The target is a cyanobacterial (Cyanophyceae) protein containing an AraC-type arabinose-binding/dimerisation domain, and the sequence may cover only one domain. Its site combines strands and loops near the N-terminus with two further loops and a short helical stretch. The binder is a nanobody, numbered sequentially along its chain. All structures and outcomes here are computed rather than measured.

Target: MDSQIQFVDSHSLEPNPAVTAGRVIVSSQNLPWEGIYLEKGENEGFTPDDVTVTQHYFAVNTGPALEWEWKDGRTFKTHRYATGDIWVNPAGVPFSHRIQGHNQFLLLTLDPQKSSTSCPTNRC

Starting binder: EVQLVESGGGLVQAGGSLRLSCAASGRTSLIDLVGWFRQAPGKERTFVARIALLGTNTYYADSVKGRFTISRDNAKNTVYLQMNSLKPEDTAIYYCAAVLRRTIGDLERYWGQGTQVTVSS

The predicted pose of the binder on its target:
Amino acid sequence: MDSQIQFVDSHSLEPNPAVTAGRVIVSSQNLPWEGIYLEKGENEGFTPDDVTVTQHYFAVNTGPALEWEWKDGRTFKTHRYATGDIWVNPAGVPFSHRIQGHNQFLLLTLDPQKSSTSCPTNRC
Amino acid sequence: EVQLVESGGGLVQAGGSLRLSCAASGRTSLIDLVGWFRQAPGKERTFVARIALLGTNTYYADSVKGRFTISRDNAKNTVYLQMNSLKPEDTAIYYCAAVLRRTIGDLERYWGQGTQVTVSS
Repeated sequence: MDSQIQFVDSHSLEPNPAVTAGRVIVSSQNLPWEGIYLEKGENEGFTPDDVTVTQHYFAVNTGPALEWEWKDGRTFKTHRYATGDIWVNPAGVPFSHRIQGHNQFLLLTLDPQKSSTSCPTNRC
Repeated sequence: EVQLVESGGGLVQAGGSLRLSCAASGRTSLIDLVGWFRQAPGKERTFVARIALLGTNTYYADSVKGRFTISRDNAKNTVYLQMNSLKPEDTAIYYCAAVLRRTIGDLERYWGQGTQVTVSS
């Protein structure tokens, strides 16, 4: 099953379904959650270029430590992405990444407009 | 499902100001992002500014940074573009666009009809 998280091109705002986080092992897609979506998955590389997300986007490395590049200004810079490290892309902020090879992830998205709505604890 | 209507365009002298409005109607609760774009005669439509609804994140093209400000009034379902220190090269049809999210995996971009801005020297 493919990732349900979609990206838009940063300079046109056109949705780009060719950009995908990868394959989903398990997700909250069928849970009665509002404004929160969670998926656990994997890919064989992830190289989005000049995209943005429409909700706040959190990525956790759930696999072995790996080298990860992101664009800082006009150049890519390499960082260590250890198991359990978290990357945050706020909604509407453009980014470019390069992760090469097999990697495992946990992705969380938050809808900023629904973050002010309380969820009854006995119904979530 | 969403209709976008731009207003506030017109003729202004260089150095002047205009405020554009993008009023949204329909399923406005599904709108995640709103952006402004412009198209000069004979050229491609280019990005001007965008705002994420809630979270207050804004982003501007370099050519307008410091002169233009994007803002919103959620009660009126309206996004504004305040354009200051206008230059002849800002002359274009200005369009707003909205990105709607129906479900986690279903995004769609909608366009407005456009409003003309003409900056005379």

Initially, CDR3 lies along target Q4 to P15 and reaches Y37, Q55 and D111. CDR1 meets target T54, CDR2 covers A91 to P94, P112 and Q113, and the framework touches H11 to L13. Each variant is compared with its parent, the best design so far.

## Variant 1: L33→A + L53→V

Binder L33 rests on target T54, while L53 grazes target Q113. With these changes, the modelled association seems to deteriorate sharply. No reliable pose emerges. Shortening both side chains may remove packing or loop support, but their effects cannot be separated.

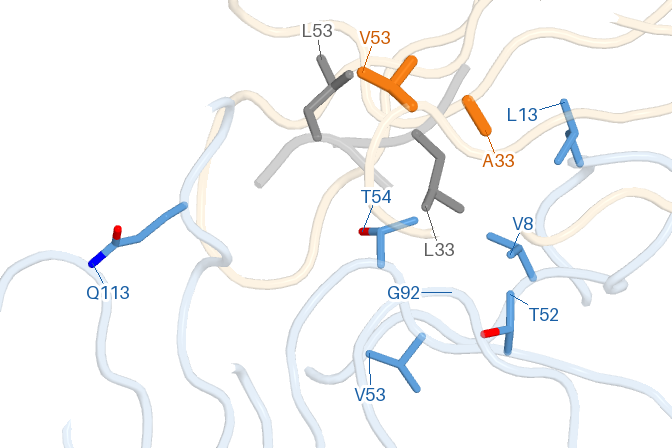
L33→A + L53→V near target L13, T54 and Q113, with old side chains gray, new ones orange and target residues blue. Here and below, any dashes link polar atoms that lie close in one sampled model; the description keeps to bonds found in a majority of the models.

## Variant 2: L54→I + R109→Y

Binder L54 contacts target P112 and Q113. R109 hydrogen-bonds to the target's S12 backbone, lies against L13 and E14, and forms a salt bridge with E14. This variant is predicted to bind far less strongly. Its placement is uncertain. Tyrosine cannot supply the charge that pairs with E14, a plausible cost, though I54 may contribute.

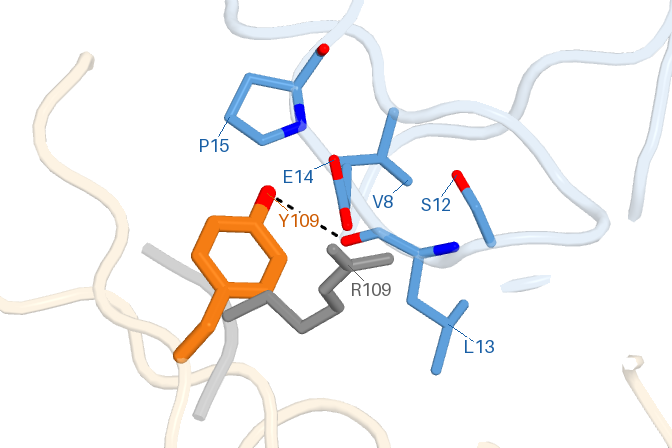
R109→Y beside target S12, L13 and E14.

## Variant 3: A52→L + L53→I

Binder A52 touches target A91, and L53 only brushes Q113. Against the parent, the pair wins on predicted binding and is carried forward. L52 reaches target P112 as well as A91, whereas I53 makes no consistent contact. Binder F37 adds target H11, and R50 adds target T52. Leucine may fill nonpolar space that alanine leaves empty, although its contribution is not isolated.

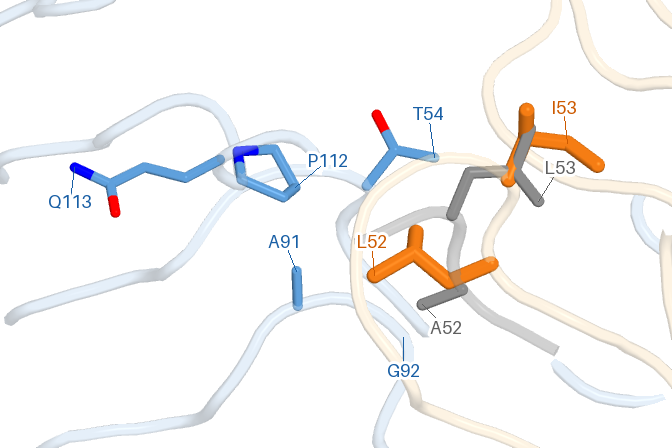
A52→L + L53→I near target A91, P112 and Q113.

## Variant 4: D32→E + E108→K

Binder D32 packs against and hydrogen-bonds to target T54, while E108 skims target P15. The short version: better predicted binding, making this the new parent. Both replacements keep the old contacts. Binder R101 exchanges its salt bridge with target D111 for hydrogen bonds to T54 and Q55. That rearrangement may help, as may a more positive binder near acidic target residues such as E14.

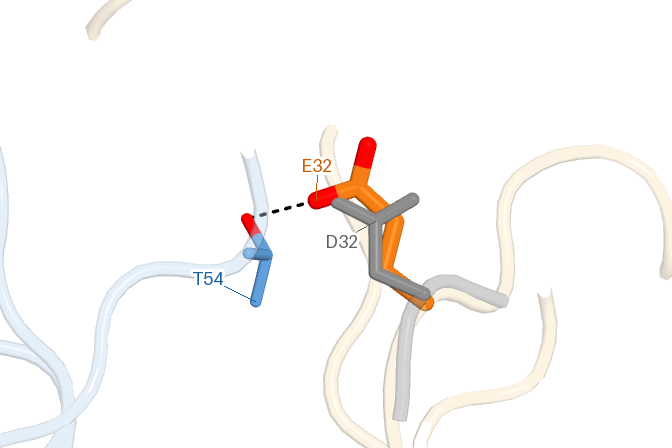
D32→E beside target T54.

## Variant 5: R50→G + Y59→R + G105→E

Binder R50 hydrogen-bonds to target T52 and the G92 backbone, Y59 rests on P94, and G105 grazes Q4 and Q6. With these changes, the computed association seems to deteriorate greatly. The model cannot place the binder with confidence. Losing both arginine's hydrogen bonds and the ring against proline could explain this, and E105 may also strain CDR3.

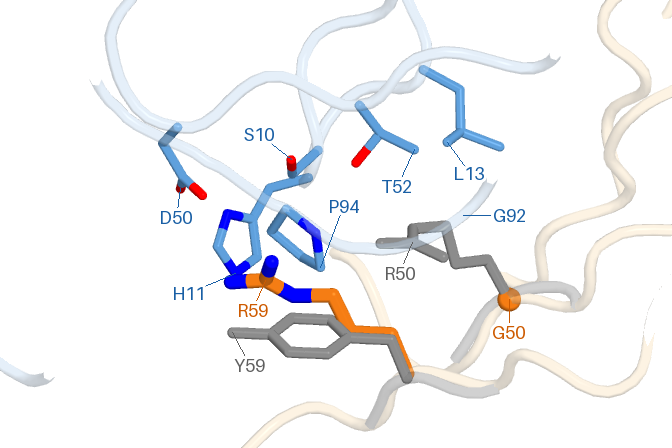
R50→G + Y59→R, overlaid on the parent's pose, near target T52, G92 and P94.

## Variant 6: L33→V + R109→K

Binder L33 contacts target T54, and R109 engages S12, L13 and E14. The variant is expected to bind about as strongly, so the parent stays. V33 touches target L13 and T54. K109 keeps the S12 backbone hydrogen bond, L13 contact and E14 salt bridge, suggesting that either long, positive side chain serves here.

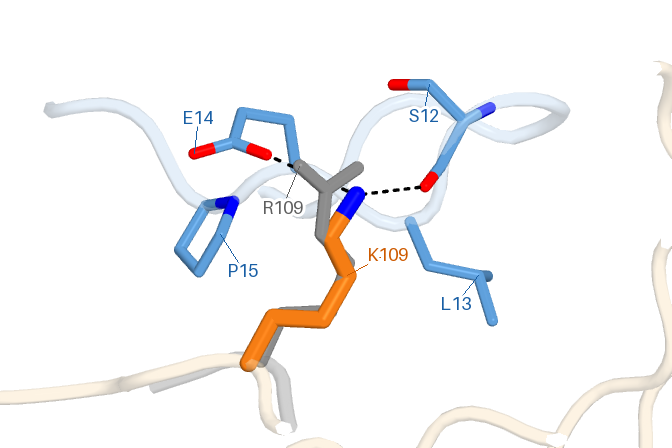
R109→K beside target S12, L13 and E14.

## Variant 7: Y59→T + L107→T

Binder Y59 lies on target P94. L107 packs against target Q6 and P15, and its backbone hydrogen-bonds to Q6. Against the parent, the pair loses on predicted binding. The pose shifts: T59 leaves P94, and T107 only brushes its former partners. Binder R101 gives up target T54 and Q55 for D111. Threonine is probably too short to reproduce either residue's packing.

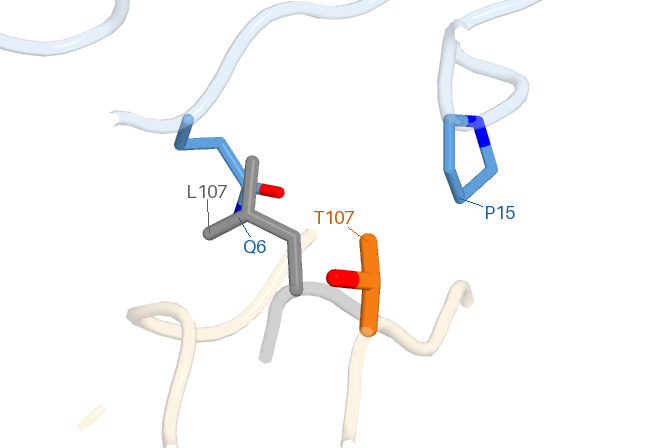
L107→T near target Q6 and P15, with the parent overlaid on the new pose.

## Variant 8: R50→L + I104→V

Binder R50 donates hydrogen bonds to target T52 and G92, while I104 sits against Q4 and Y37. The short version: much worse predicted binding. No dependable pose is found. Leucine's side chain, like glycine at this position, offers no hydrogen bonds, which points to R50 without clearing V104.

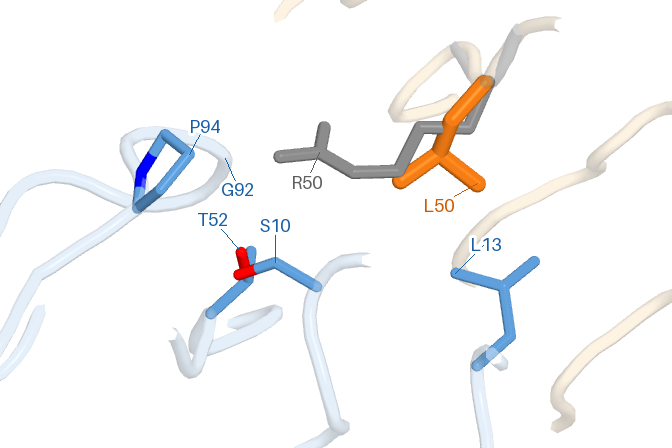
R50→L, overlaid on the parent's pose, near target S10, T52 and G92.

## Variant 9: Y59→F + K108→G

Binder Y59 covers target P94, and K108 lightly touches P15. With these changes, the modelled association seems to deteriorate. F59 keeps P94 and adds target H11, while G108 has no stable contact. The pose moves, and binder R101 again loses target T54 and Q55. Since the ring still packs, the cost may lie in the missing hydroxyl, the lost charge or a looser CDR3.

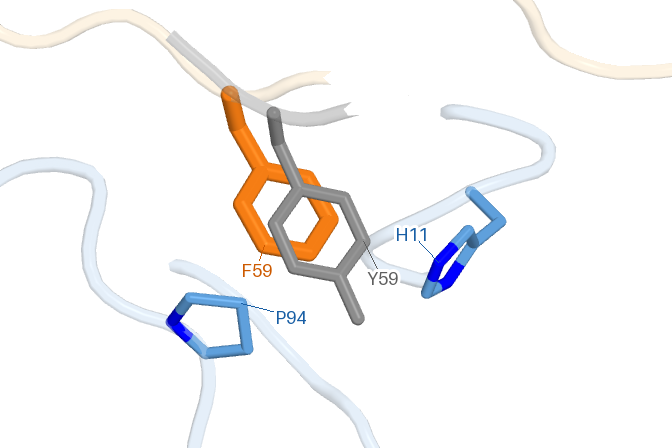
Y59→F beside target H11 and P94.

## Variant 10: L54→G + N57→A + T103→S

Binder L54 contacts target P112, N57 contacts G92, and T103 has no regular partner. This variant is predicted to bind more strongly and becomes the parent. G54 only grazes target P112 and Q113, A57 retains G92, and S103 stays free. Binder L52 gains target G92, while R101 loses its hydrogen bond to Q55. Smaller neighbours may let L52 settle closer, but no single change can be credited.

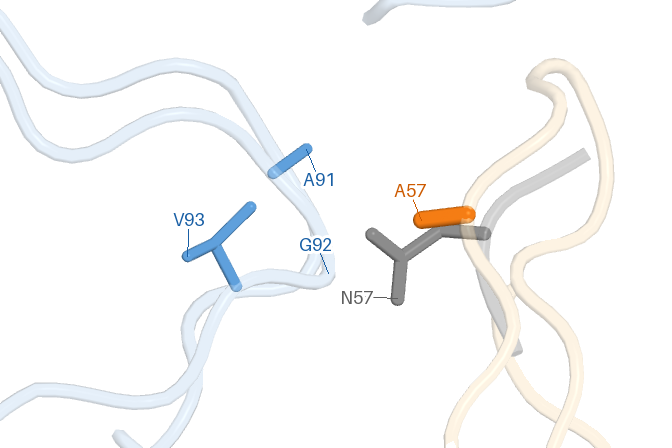
N57→A beside target A91, G92 and V93.

## Variant 11: I31→V + G35→S + I53→L

Binder I31 and I53 skim target Q113, and G35 skims L13. Against the parent, this set loses heavily on computed binding. V31 and L53 remain peripheral, while S35 presses against target L13. Binder R50 loses target T52, and L52 trades target T54 for P112. The added side chain at 35 may displace its neighbours, but the contacts do not clearly explain so large a decline.

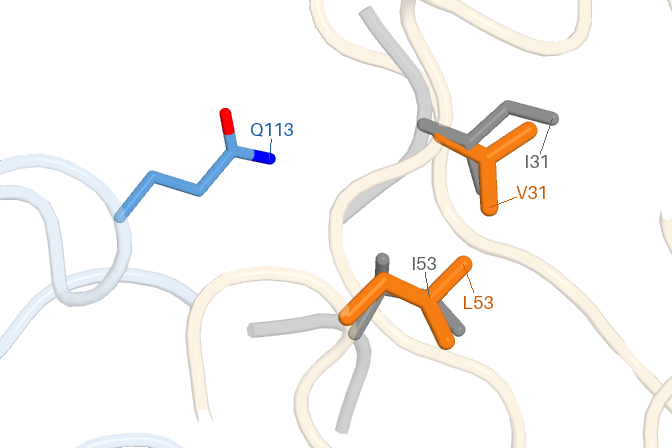
I31→V + I53→L near target Q113.

## Variant 12: E32→D + L52→R + G105→S

Binder E32 packs against and hydrogen-bonds to target T54, near the like-charged D111. L52 touches target T54, A91 and G92, and G105 brushes Q4 and Q6. The short version: far worse predicted binding. The pose is unresolved. Earlier parents accommodate D32, so suspicion falls on a bulky charge in leucine's place or on lost glycine flexibility at 105.

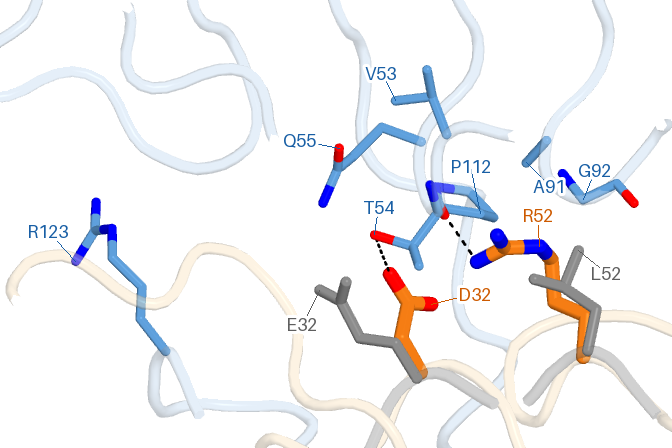
E32→D + L52→R near target T54, A91 and G92.

## Variant 13: L52→D + D106→G + K108→V

Binder L52 sits among target T54, A91 and G92, while D106 grazes Q6 and K108 grazes P15. With these changes, the modelled association seems to deteriorate markedly. D52 retains only A91, and binder A57 loses target G92. G106 and V108 remain marginal. A carboxylate probably suits this largely nonpolar patch poorly, though the CDR3 changes may add to the cost.

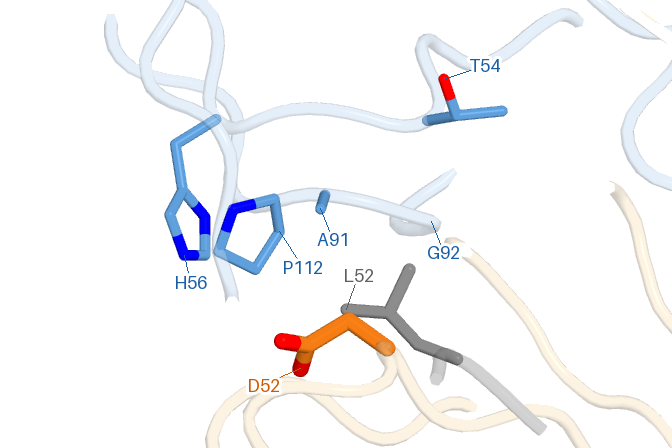
L52→D near target T54, A91 and G92.

## Variant 14: L107→S + R109→V

Binder L107 holds target Q6 and P15, and R109 spans S12 to E14. The variant is expected to bind much less strongly. S107 hydrogen-bonds to Q6 and touches P15 but no longer packs against Q6. V109 keeps L13 and E14 contact without the salt bridge or S12 hydrogen bond. New hydrogen bonds elsewhere apparently cannot offset these losses.

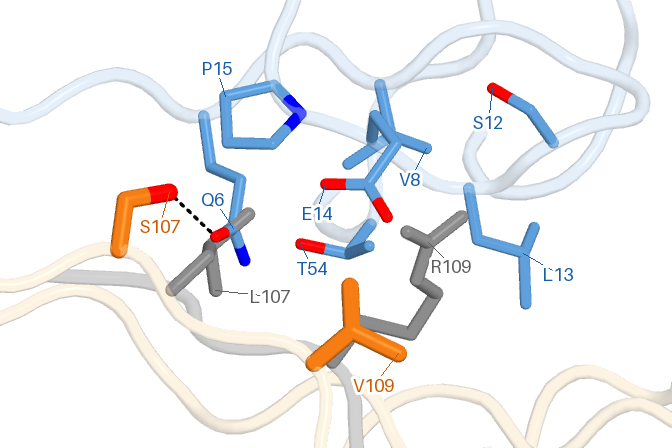
L107→S + R109→V along target Q6, S12, E14 and P15.

## Variant 15: L52→V + I104→P + L107→D

Binder L52 contacts target T54, A91 and G92, I104 contacts Q4 and Y37, and L107 contacts Q6 and P15. Against the parent, the trio loses on predicted binding by a wide margin. V52 touches only A91 and P112, P104 disengages, and D107 keeps only P15. Packing shrinks at all three positions, and proline may also distort CDR3.

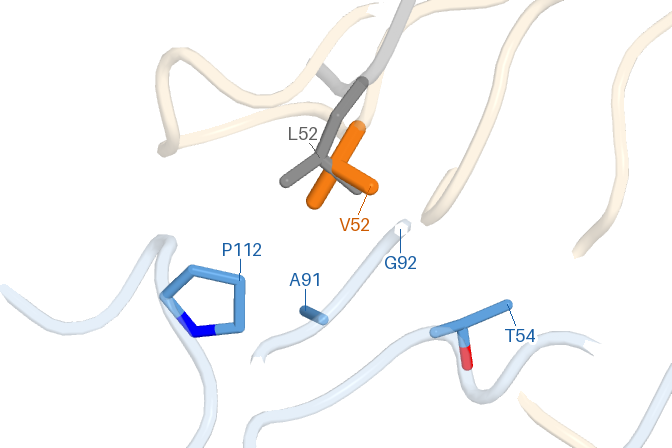
L52→V near target T54, A91, G92 and P112.

## Variant 16: G54→R + I104→V

Binder G54 lies just within reach of target P112 and Q113, and I104 rests on Q4 and Y37. The short version: no real change in predicted binding, so the parent stays. R54 forms a salt bridge with target D111 and a hydrogen bond to Q113, while binder L52 loses target G92. Solvent exposure may limit the value of these new bonds. V104 keeps both partners, which strengthens the case against L50 in variant 8.

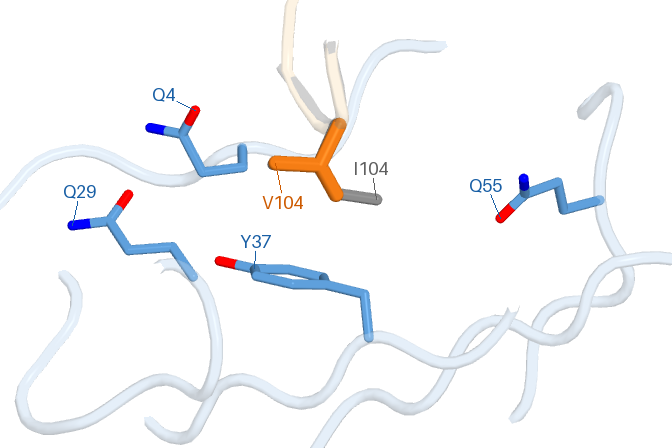
I104→V beside target Q4 and Y37.

## The resulting design

The best design is variant 10, which carries D32→E + A52→L + L53→I + L54→G + N57→A + T103→S + E108→K. It has a confidently modelled interface and is predicted to bind far better than the starting binder.

Final binder: EVQLVESGGGLVQAGGSLRLSCAASGRTSLIELVGWFRQAPGKERTFVARILIGGTATYYADSVKGRFTISRDNAKNTVYLQMNSLKPEDTAIYYCAAVLRRSIGDLKRYWGQGTQVTVSS

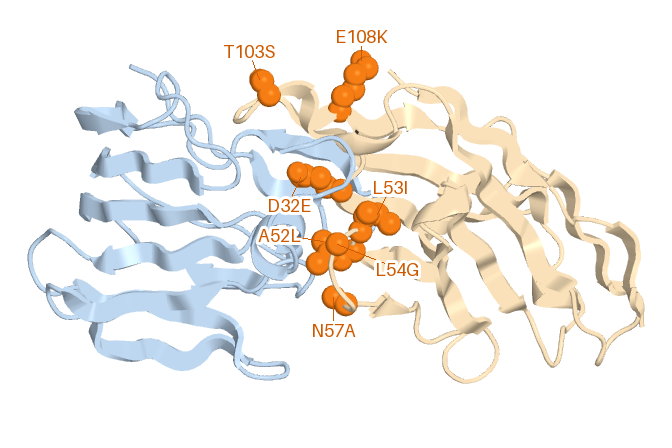
The final complex, with the target pale blue, the binder pale orange and side chains that differ from the start as orange spheres.

## What the predictions favor

Most changes are tested together, so these preferences are inferences. Along the target's N-terminal stretch, the predictions favor arginine or lysine at binder 109 for S12 and E14, leucine at 107 for Q6 and P15, and isoleucine or valine at 104 for Q4 and Y37. Binder F37, F47 and V99, never varied, cover target V8 and H11 to L13.

Around the target loops, they favor arginine at binder 50 for hydrogen bonds to S10, T52 and G92, leucine at 52 against T54, A91 and G92, and tyrosine at 59 on P94. Binder E32 and R101 hydrogen-bond to target T54, with leucine or valine at 33 packing alongside. Alanine suffices at 57, and 54 accepts glycine or arginine.

The predictions argue against removing the charge at binder 50 or 109, placing a charge at 52, or using short polar residues at 107. Proline at 104 and replacement of G35 or G105 appear only in variants predicted to bind far worse. An added salt bridge at the edge of the site brings no evident gain.